Interviewer: The target is a DUF982 domain-containing protein from Alphaproteobacteria, possibly just one domain of it: MTSNVTEADDSVWSSPVRVRVGYGFPETIHGPKEALEYLNWRWPVREGTYYLKALKECAACLQRKLPLERVRETFILASIEAKMLN

The starting binder is a nanobody, numbered sequentially rather than by an antibody scheme: EVQLVESGGGLVQPGGSLRLSCAASGFTFRKYWMSWVRQAPGKGLEWIGRISSGGITIYNPSLKSLVTISRDNSKNTLYLQMNSLRAEDTATYYCARVKFFFSDSGGYLISMGYWGQGTTVTVSS

Folding the sequences together gives this model.
């Protein structure tokens, strides 16, 4: 049973995170929903401690089980791990 | 009432370009992720891509070089730019509002909850 269905994107970090894949233009990630899409579709390698943690924490945050800013920290660490932080 | 109205379809020659529009009303457009889908005659639905509330785009890999999705939140409008059109791009094009379903394990599913009536693009030599 799906306990949390979201249509509106109301989960926004106080400061966005800027990331870049390789030599592409930087993109601004505004919250855990966009972060999840990036982790699933744009991430260079689907492995790593912080990558896996960010996947789980972004989803948990959208189900209101974790604070927004804690999840932001984990996403930043995943971005550093993947060499994508701008 | 949620409404999505596509426009900009028509007849275009191979190699041509076309920009489709999707006018949204009845909801707070800027807060919703949006998607484009198409259906060629006699074929199933083909996902084109989606765009986040903040402008992050994800495309069907087979169409990535041919399409660009954009949005103008001040006009409540979603756009699809198509270039280098081919006969196989002949289809009815739909915009749709995205809906997310989250699981306890960190996964999620995406579906499209509201659809427009579509606009037809015909690419003919």
């Amino acid at each position: 049973m799906t306990s949390n269905v979201t249509e509106a994107d109301d989960s926004v970090w106080s400061s966005p995170v800027r990331v870049r894949v390789g030599y592409g233009f930087p993109e601004t990630i505004h919250g855990p929903k966009e972060a999840l899409e990036y982790l699933n579709w744009r991430w260079p390698v689907r492995e790593g401690t912080y990558y896996l943690k960010a996947l789980k924490e972004c989803a948990a945050c959208l189900q209101r089980k974790l604070p927004l800013e804690r999840v932001r920290e984990t996403f930043i660490l995943a971005s550093i791990e993947a060499k994508m932080l701008n | 009432e949620v409404q999505l109205v596509e426009s900009g379809g028509g007849l275009v020659q191979p190699g041509g370009s076309l920009r489709l529009s999707c006018a949204a009303s009845g909801f707070t457009f800027r807060k919703y992720w949006m998607s484009w889908v198409r259906q060629a005659p006699g074929k199933g639905l083909e996902w084109i891509g989606r765009i986040s509330s903040g402008g992050i785009t994800i495309y069907n890999p087979s169409l990535k070089s041919l399409v660009t999705i954009s949005r103008d939140n001040s006009k409540n409008t979603l756009y699809l730019q198509m270039n280098s059109l081919r006969a196989e791009d002949t289809a009815t094009y739909y915009c749709a509002r995205v809906k997310f379903f989250f699981s306890d394990s960190g996964g999620y599913l995406i579906s499209m909850g509201y659809w427009g009536q579509g606009t037809t693009v015909t690419v003919s030599s």

Where does it sit?

Designer: It covers a helical face of the target, including Lys33, Glu34, Glu37 and Trp41, and an acidic stretch near the N-terminus, from Val5 to Asp10. All structures and outcomes here are computed by a model, not measured in an assay. Each candidate is compared with the reference, the best design so far.

Interviewer: How do the binder edits p.Trp33Tyr and p.Val98Leu fare?

Designer: They score far below the reference. Trp33 in CDR1 lies against target Lys33, Glu34 and Glu37 and hydrogen-bonds to Asp9, while Val98 in CDR3 only grazes target Glu7. Tyrosine may cover too little of the helix, but the candidate has no reliable structure to confirm that.

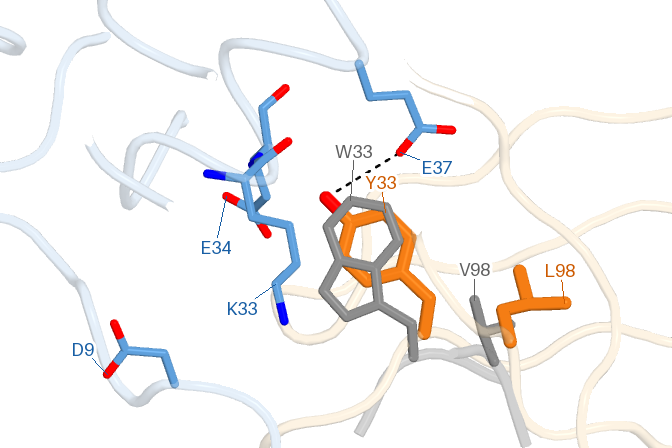
Edits p.Trp33Tyr and p.Val98Leu, with old side chains gray, new ones orange, and target Asp9, Lys33, Glu34 and Glu37 blue. In every panel, a dashed line is a polar contact in that particular model; a bond that most other predictions lack is treated as absent in the text.

Interviewer: What about p.Arg97Tyr with p.Tyr108Arg?

Designer: That candidate ranks far worse. In the reference's CDR3, Arg97 forms a salt bridge with target Glu7, and Tyr108 rests on target Leu36, Glu37 and Asn40, hydrogen-bonding to Glu37. The new contacts are uncertain, but the exchange probably costs both a charge pair and a well-fitted ring.

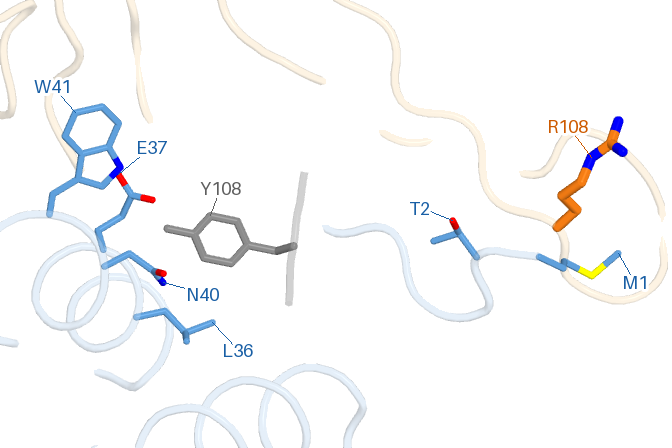
Edit p.Tyr108Arg, laid onto the reference pose near target Leu36, Glu37, Asn40 and Trp41.

Interviewer: And p.Lys31Phe with p.Ile56Arg?

Designer: It is less likely to bind, by the model, and its placement is unclear. Lys31 in CDR1 has a backbone hydrogen bond to target Asp9 and a salt bridge to Asp10, and phenylalanine cannot form that bridge. Ile56 in CDR2 nestles among target Glu27, Ile29, Glu34 and Tyr38, a patch that may prefer a hydrophobic partner despite its acids.

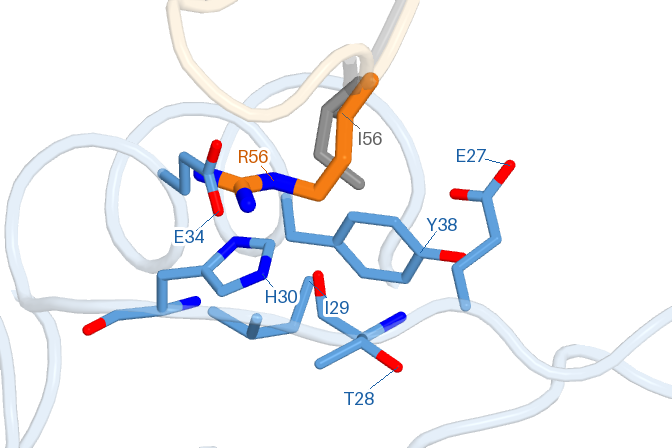
Edit p.Ile56Arg, laid onto the reference pose near target Glu27, Ile29, Glu34 and Tyr38.

Interviewer: What happens with p.Ser52Arg and p.Phe100Thr?

Designer: The pair underperforms badly in silico. Ser52 in CDR2 hydrogen-bonds to target Glu34. Phe100 in CDR3 leans on target Lys33 and pairs its backbone with Thr6. With no trustworthy pose, I can only infer that arginine crowds a small site or threonine leaves a gap.

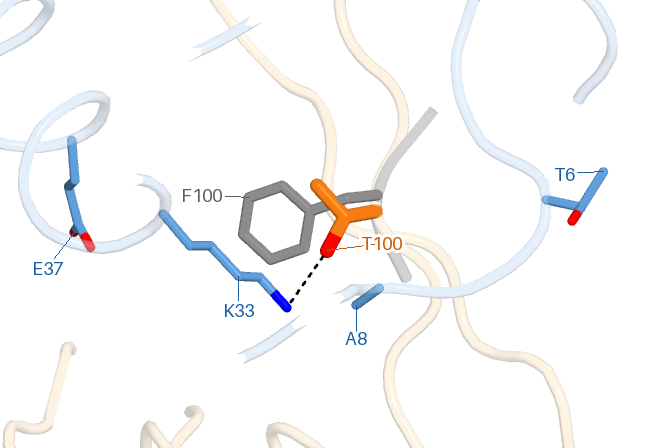
Edit p.Phe100Thr with target Thr6, Ala8, Lys33 and Glu37.

Interviewer: How about p.Ile56Val and p.Ser105Arg?

Designer: Far inferior by the score. Valine trims one carbon from the binder's contact near target Ile29 and Tyr38, while arginine adds bulk and positive charge where CDR3's Ser105 skims target Lys56. Looser packing or repulsion could contribute, but the model settles on no clear arrangement.

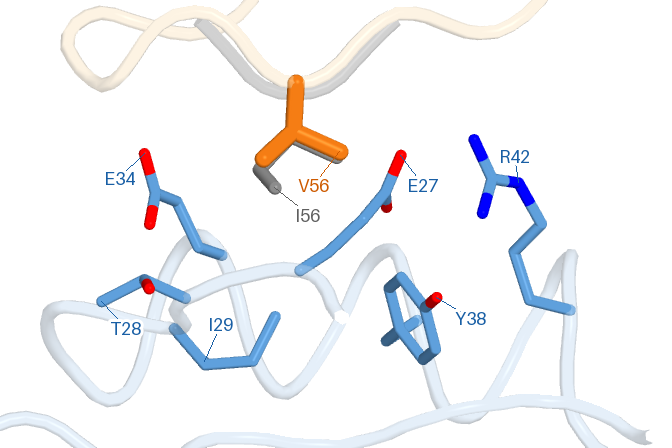
Edit p.Ile56Val, laid onto the reference pose beside target Glu27, Ile29, Glu34 and Tyr38.

Interviewer: And p.Ile56Tyr with p.Phe100Ser?

Designer: This scores far below the reference, and its geometry is unresolved. Tyrosine may be too bulky for the patch that binder Ile56 occupies, and serine removes the ring that covers target Lys33. Either could account for the drop.

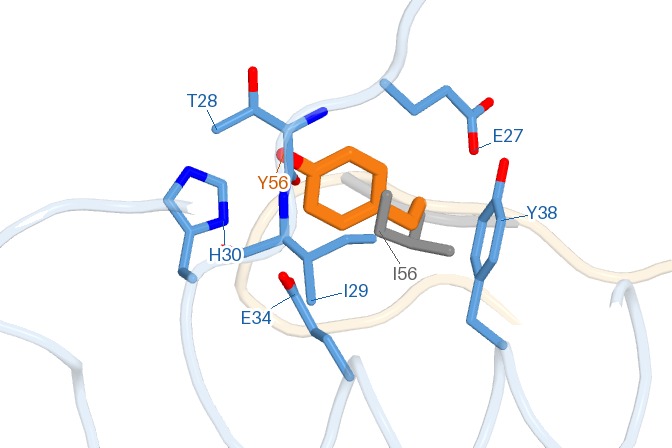
Edit p.Ile56Tyr, laid onto the reference pose beside target Ile29, His30, Glu34 and Tyr38.

Interviewer: What do p.Ser53His and p.Tyr108Val do?

Designer: They make binding much less likely, by the model. Ser53 in CDR2 hydrogen-bonds to target Asp9, which a larger histidine may not manage. Valine lacks both the reach of binder Tyr108 and its hydroxyl for target Glu37. The new contacts cannot be read with confidence.

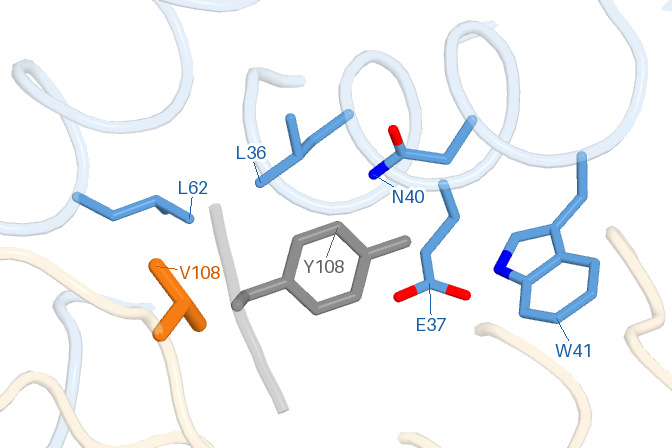
Edit p.Tyr108Val with target Leu36, Glu37, Asn40 and Trp41.

Interviewer: Where do p.Arg50Asn and p.Ile58Val land?

Designer: They rank far worse. In CDR2, Arg50 makes a salt bridge with target Glu37, and Ile58 sits against target Trp41. Short, neutral asparagine cannot keep that bridge, and valine offers less hydrophobic surface. Both are plausible causes, though the pose is uncertain.

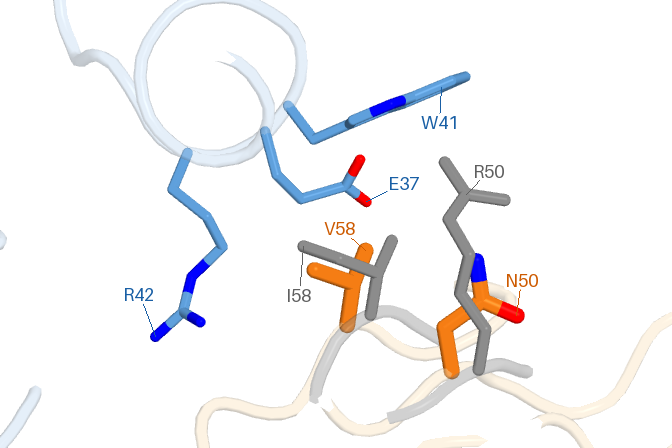
Edits p.Ile58Val and p.Arg50Asn with target Glu37, Trp41 and Arg42.

Interviewer: What about p.Trp33Tyr paired with p.Phe100Leu?

Designer: It underperforms in silico, with no dependable pose. Both edits shrink binder side chains that meet target Lys33. The loss is milder than when p.Trp33Tyr accompanies p.Val98Leu, suggesting that, in this background, the binder tolerates leucine better at 100 than at 98.

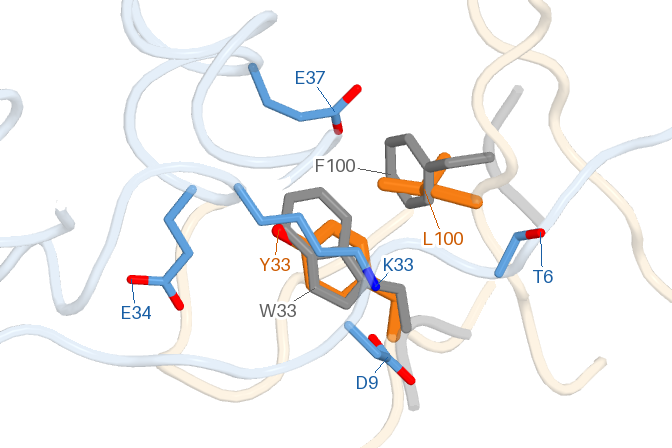
Edits p.Phe100Leu and p.Trp33Tyr with target Thr6, Asp9, Lys33, Glu34 and Glu37.

Interviewer: And p.Trp33His with p.Val98Asn?

Designer: That is far inferior by the score. Histidine offers the target helix much less surface than tryptophan. Binder Val98 hardly reaches the target, so a polar replacement might instead unsettle CDR3. The model cannot place this candidate reliably.

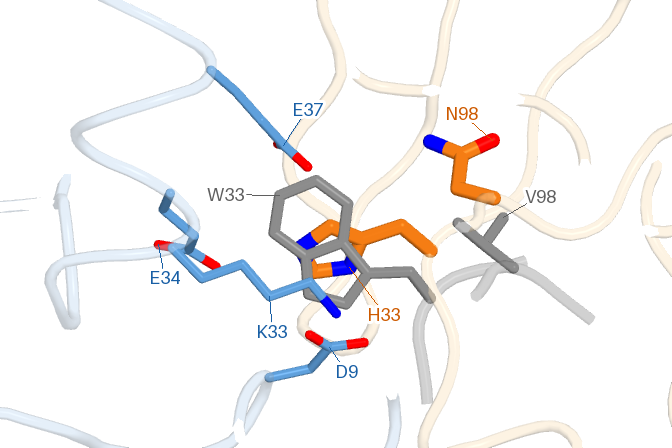
Edits p.Trp33His and p.Val98Asn with target Asp9, Lys33, Glu34 and Glu37.

Interviewer: How do p.Asp104Tyr and p.Gly106Glu compare?

Designer: They score far below the reference. In CDR3, Asp104 only brushes target Gln63, and Gly106 just reaches target Leu36, Leu55 and Ala59. Such light contacts do not explain the loss, and the new ones are unknown. Perhaps the loop needs glycine's small size or flexibility.

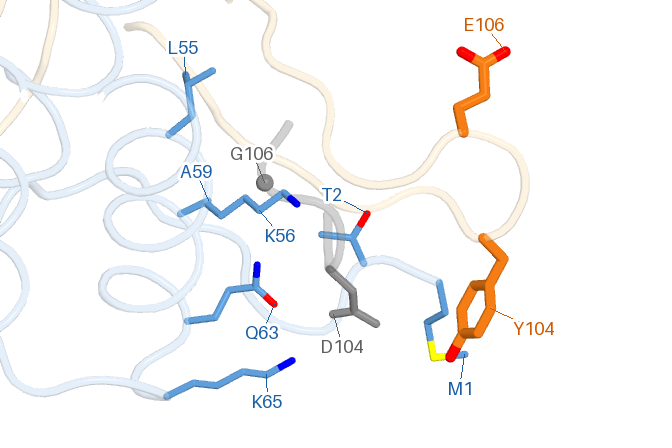
Edits p.Asp104Tyr and p.Gly106Glu, laid onto the reference pose near target Leu55, Ala59 and Gln63.

Interviewer: What about p.Ile56Leu with p.Phe102Val?

Designer: This outperforms the reference in silico, so both edits carry forward. Binder Leu56 keeps target Glu34 and Tyr38 but leaves Glu27 and Ile29. In CDR3, Val102 retains phenylalanine's contacts with target Leu62 and Gln63, and trades packing against Thr6 for a backbone hydrogen bond to it.

Binder Phe100 gains a backbone bond to target Ala8 and contact with Leu36, and binder Ile58 reaches target Arg42. Meanwhile, binder Lys31 loses its bonds and Tyr32 leaves target Glu7. Valine favors extended backbones, so it may help CDR3 pair with the target strand, though neither edit is tested alone.

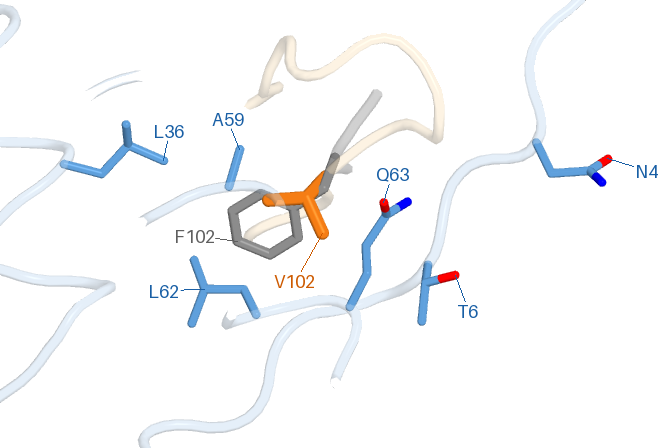
Edit p.Phe102Val with target Thr6, Leu36, Leu62 and Gln63.

Interviewer: And p.Ser105His with p.Gly113Asp?

Designer: The candidate ranks better and becomes the reference. Where binder Ser105 only grazes target Ser3, the longer histidine hydrogen-bonds to it. Position 113 in CDR3 has no lasting target contact before or after, although an indirect effect is possible.

Elsewhere, binder Leu56, Ile58 and Lys99 pick up contacts with target Ile29, Glu37 and Glu7 respectively, the last a salt bridge. Binder Phe100 leaves target Leu36, and binder Asp104 loses polar links that the outgoing reference makes to target Gln63 and Lys65. The gain may reflect this wider adjustment.

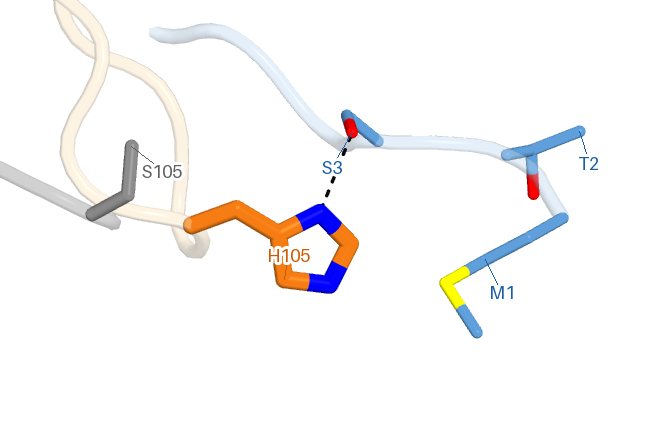
Edit p.Ser105His near target Met1, Thr2 and Ser3, with the old binder laid onto the new pose.

Interviewer: How do p.Trp33His and p.Ile58Phe fare?

Designer: They are far inferior by the score. Binder His33 keeps target Lys33 and hydrogen-bonds to Glu37, but loses tryptophan's packing against Glu34 and Glu37. Binder Phe58 holds target Glu37 and Trp41 but drops Arg42. Among other shifts, binder Tyr108 loses its hydrogen bond to target Glu37. The new contacts apparently do not make up for those lost.

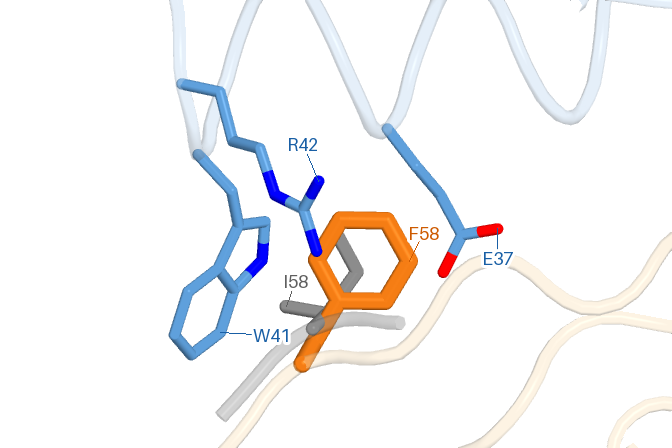
Edit p.Ile58Phe with target Glu37, Trp41 and Arg42.

Interviewer: What happens with p.Ile58Met and p.Ser103Glu?

Designer: That candidate is much less likely to bind, by the model. Binder Met58 keeps isoleucine's partners and adds target Tyr38, while CDR3 position 103 touches the target only lightly either way. The contacts leave this unexplained. Methionine's flexibility, or extra negative charge near an acidic target segment, might be costly.

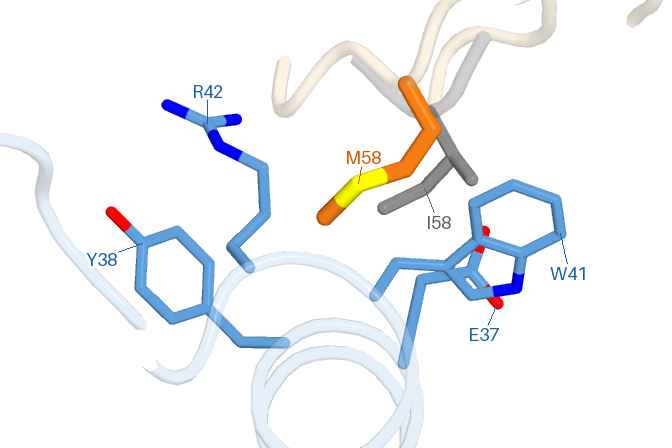
Edit p.Ile58Met with target Glu37, Tyr38, Trp41 and Arg42.

Interviewer: And p.Ser52Asn with p.Phe101Leu?

Designer: It ranks far worse, and no convincing pose emerges. Asparagine may not fit where binder Ser52 hydrogen-bonds to target Glu34. In CDR3, leucine lacks the flat ring that Phe101 lays against target Thr6 and Glu7.

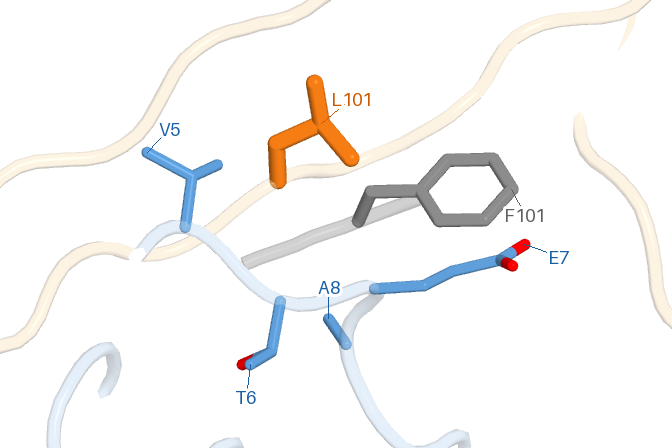
Edit p.Phe101Leu with target Val5, Thr6, Glu7 and Ala8.

Interviewer: Which design is best overall?

Designer: The one carrying p.Ile56Leu, p.Phe102Val, p.Ser105His and p.Gly113Asp. It scores far above the start, with moderate confidence in its predicted interface.

Its sequence is: EVQLVESGGGLVQPGGSLRLSCAASGFTFRKYWMSWVRQAPGKGLEWIGRISSGGLTIYNPSLKSLVTISRDNSKNTLYLQMNSLRAEDTATYYCARVKFFVSDHGGYLISMDYWGQGTTVTVSS

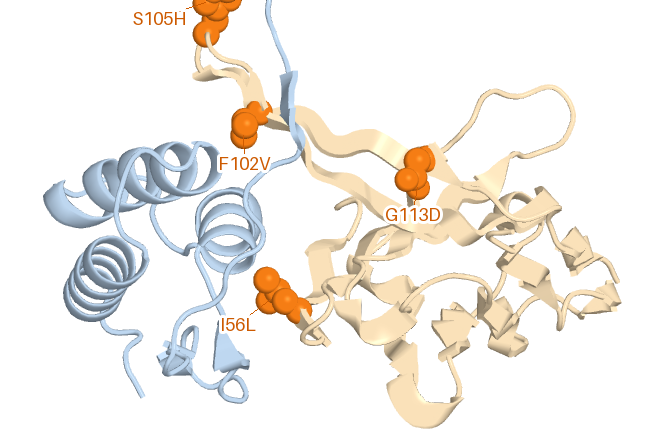
The whole final complex, with the target pale blue, the binder pale orange and side chains that differ from the start as orange spheres.

Interviewer: So what does this target want from a binder?

Designer: Against the target's helical face, the predictions favor large aromatics at binder Trp33 and Tyr108, a positive Arg50 for target Glu37, and a small, polar Ser52 for target Glu34. Beside them, the binder's aliphatic Leu56 and Ile58 cover target Tyr38 and Trp41.

Along the target's N-terminal stretch, they favor a CDR3 that pairs backbone to backbone, with aromatic Phe100 and Phe101 followed by compact Val102. Binder Lys99 supplies a charge for target Glu7, while binder Asp104 and His105 hydrogen-bond to target Asn4 and Ser3.

They disfavor candidates that shrink the binder's aromatics at 33, 100, 101 or 108, enlarge Ser52, Ser53 or Gly106, replace Ile58, or remove Arg50 or Arg97. Because every candidate combines two edits, each of these preferences is an inference about predicted binding.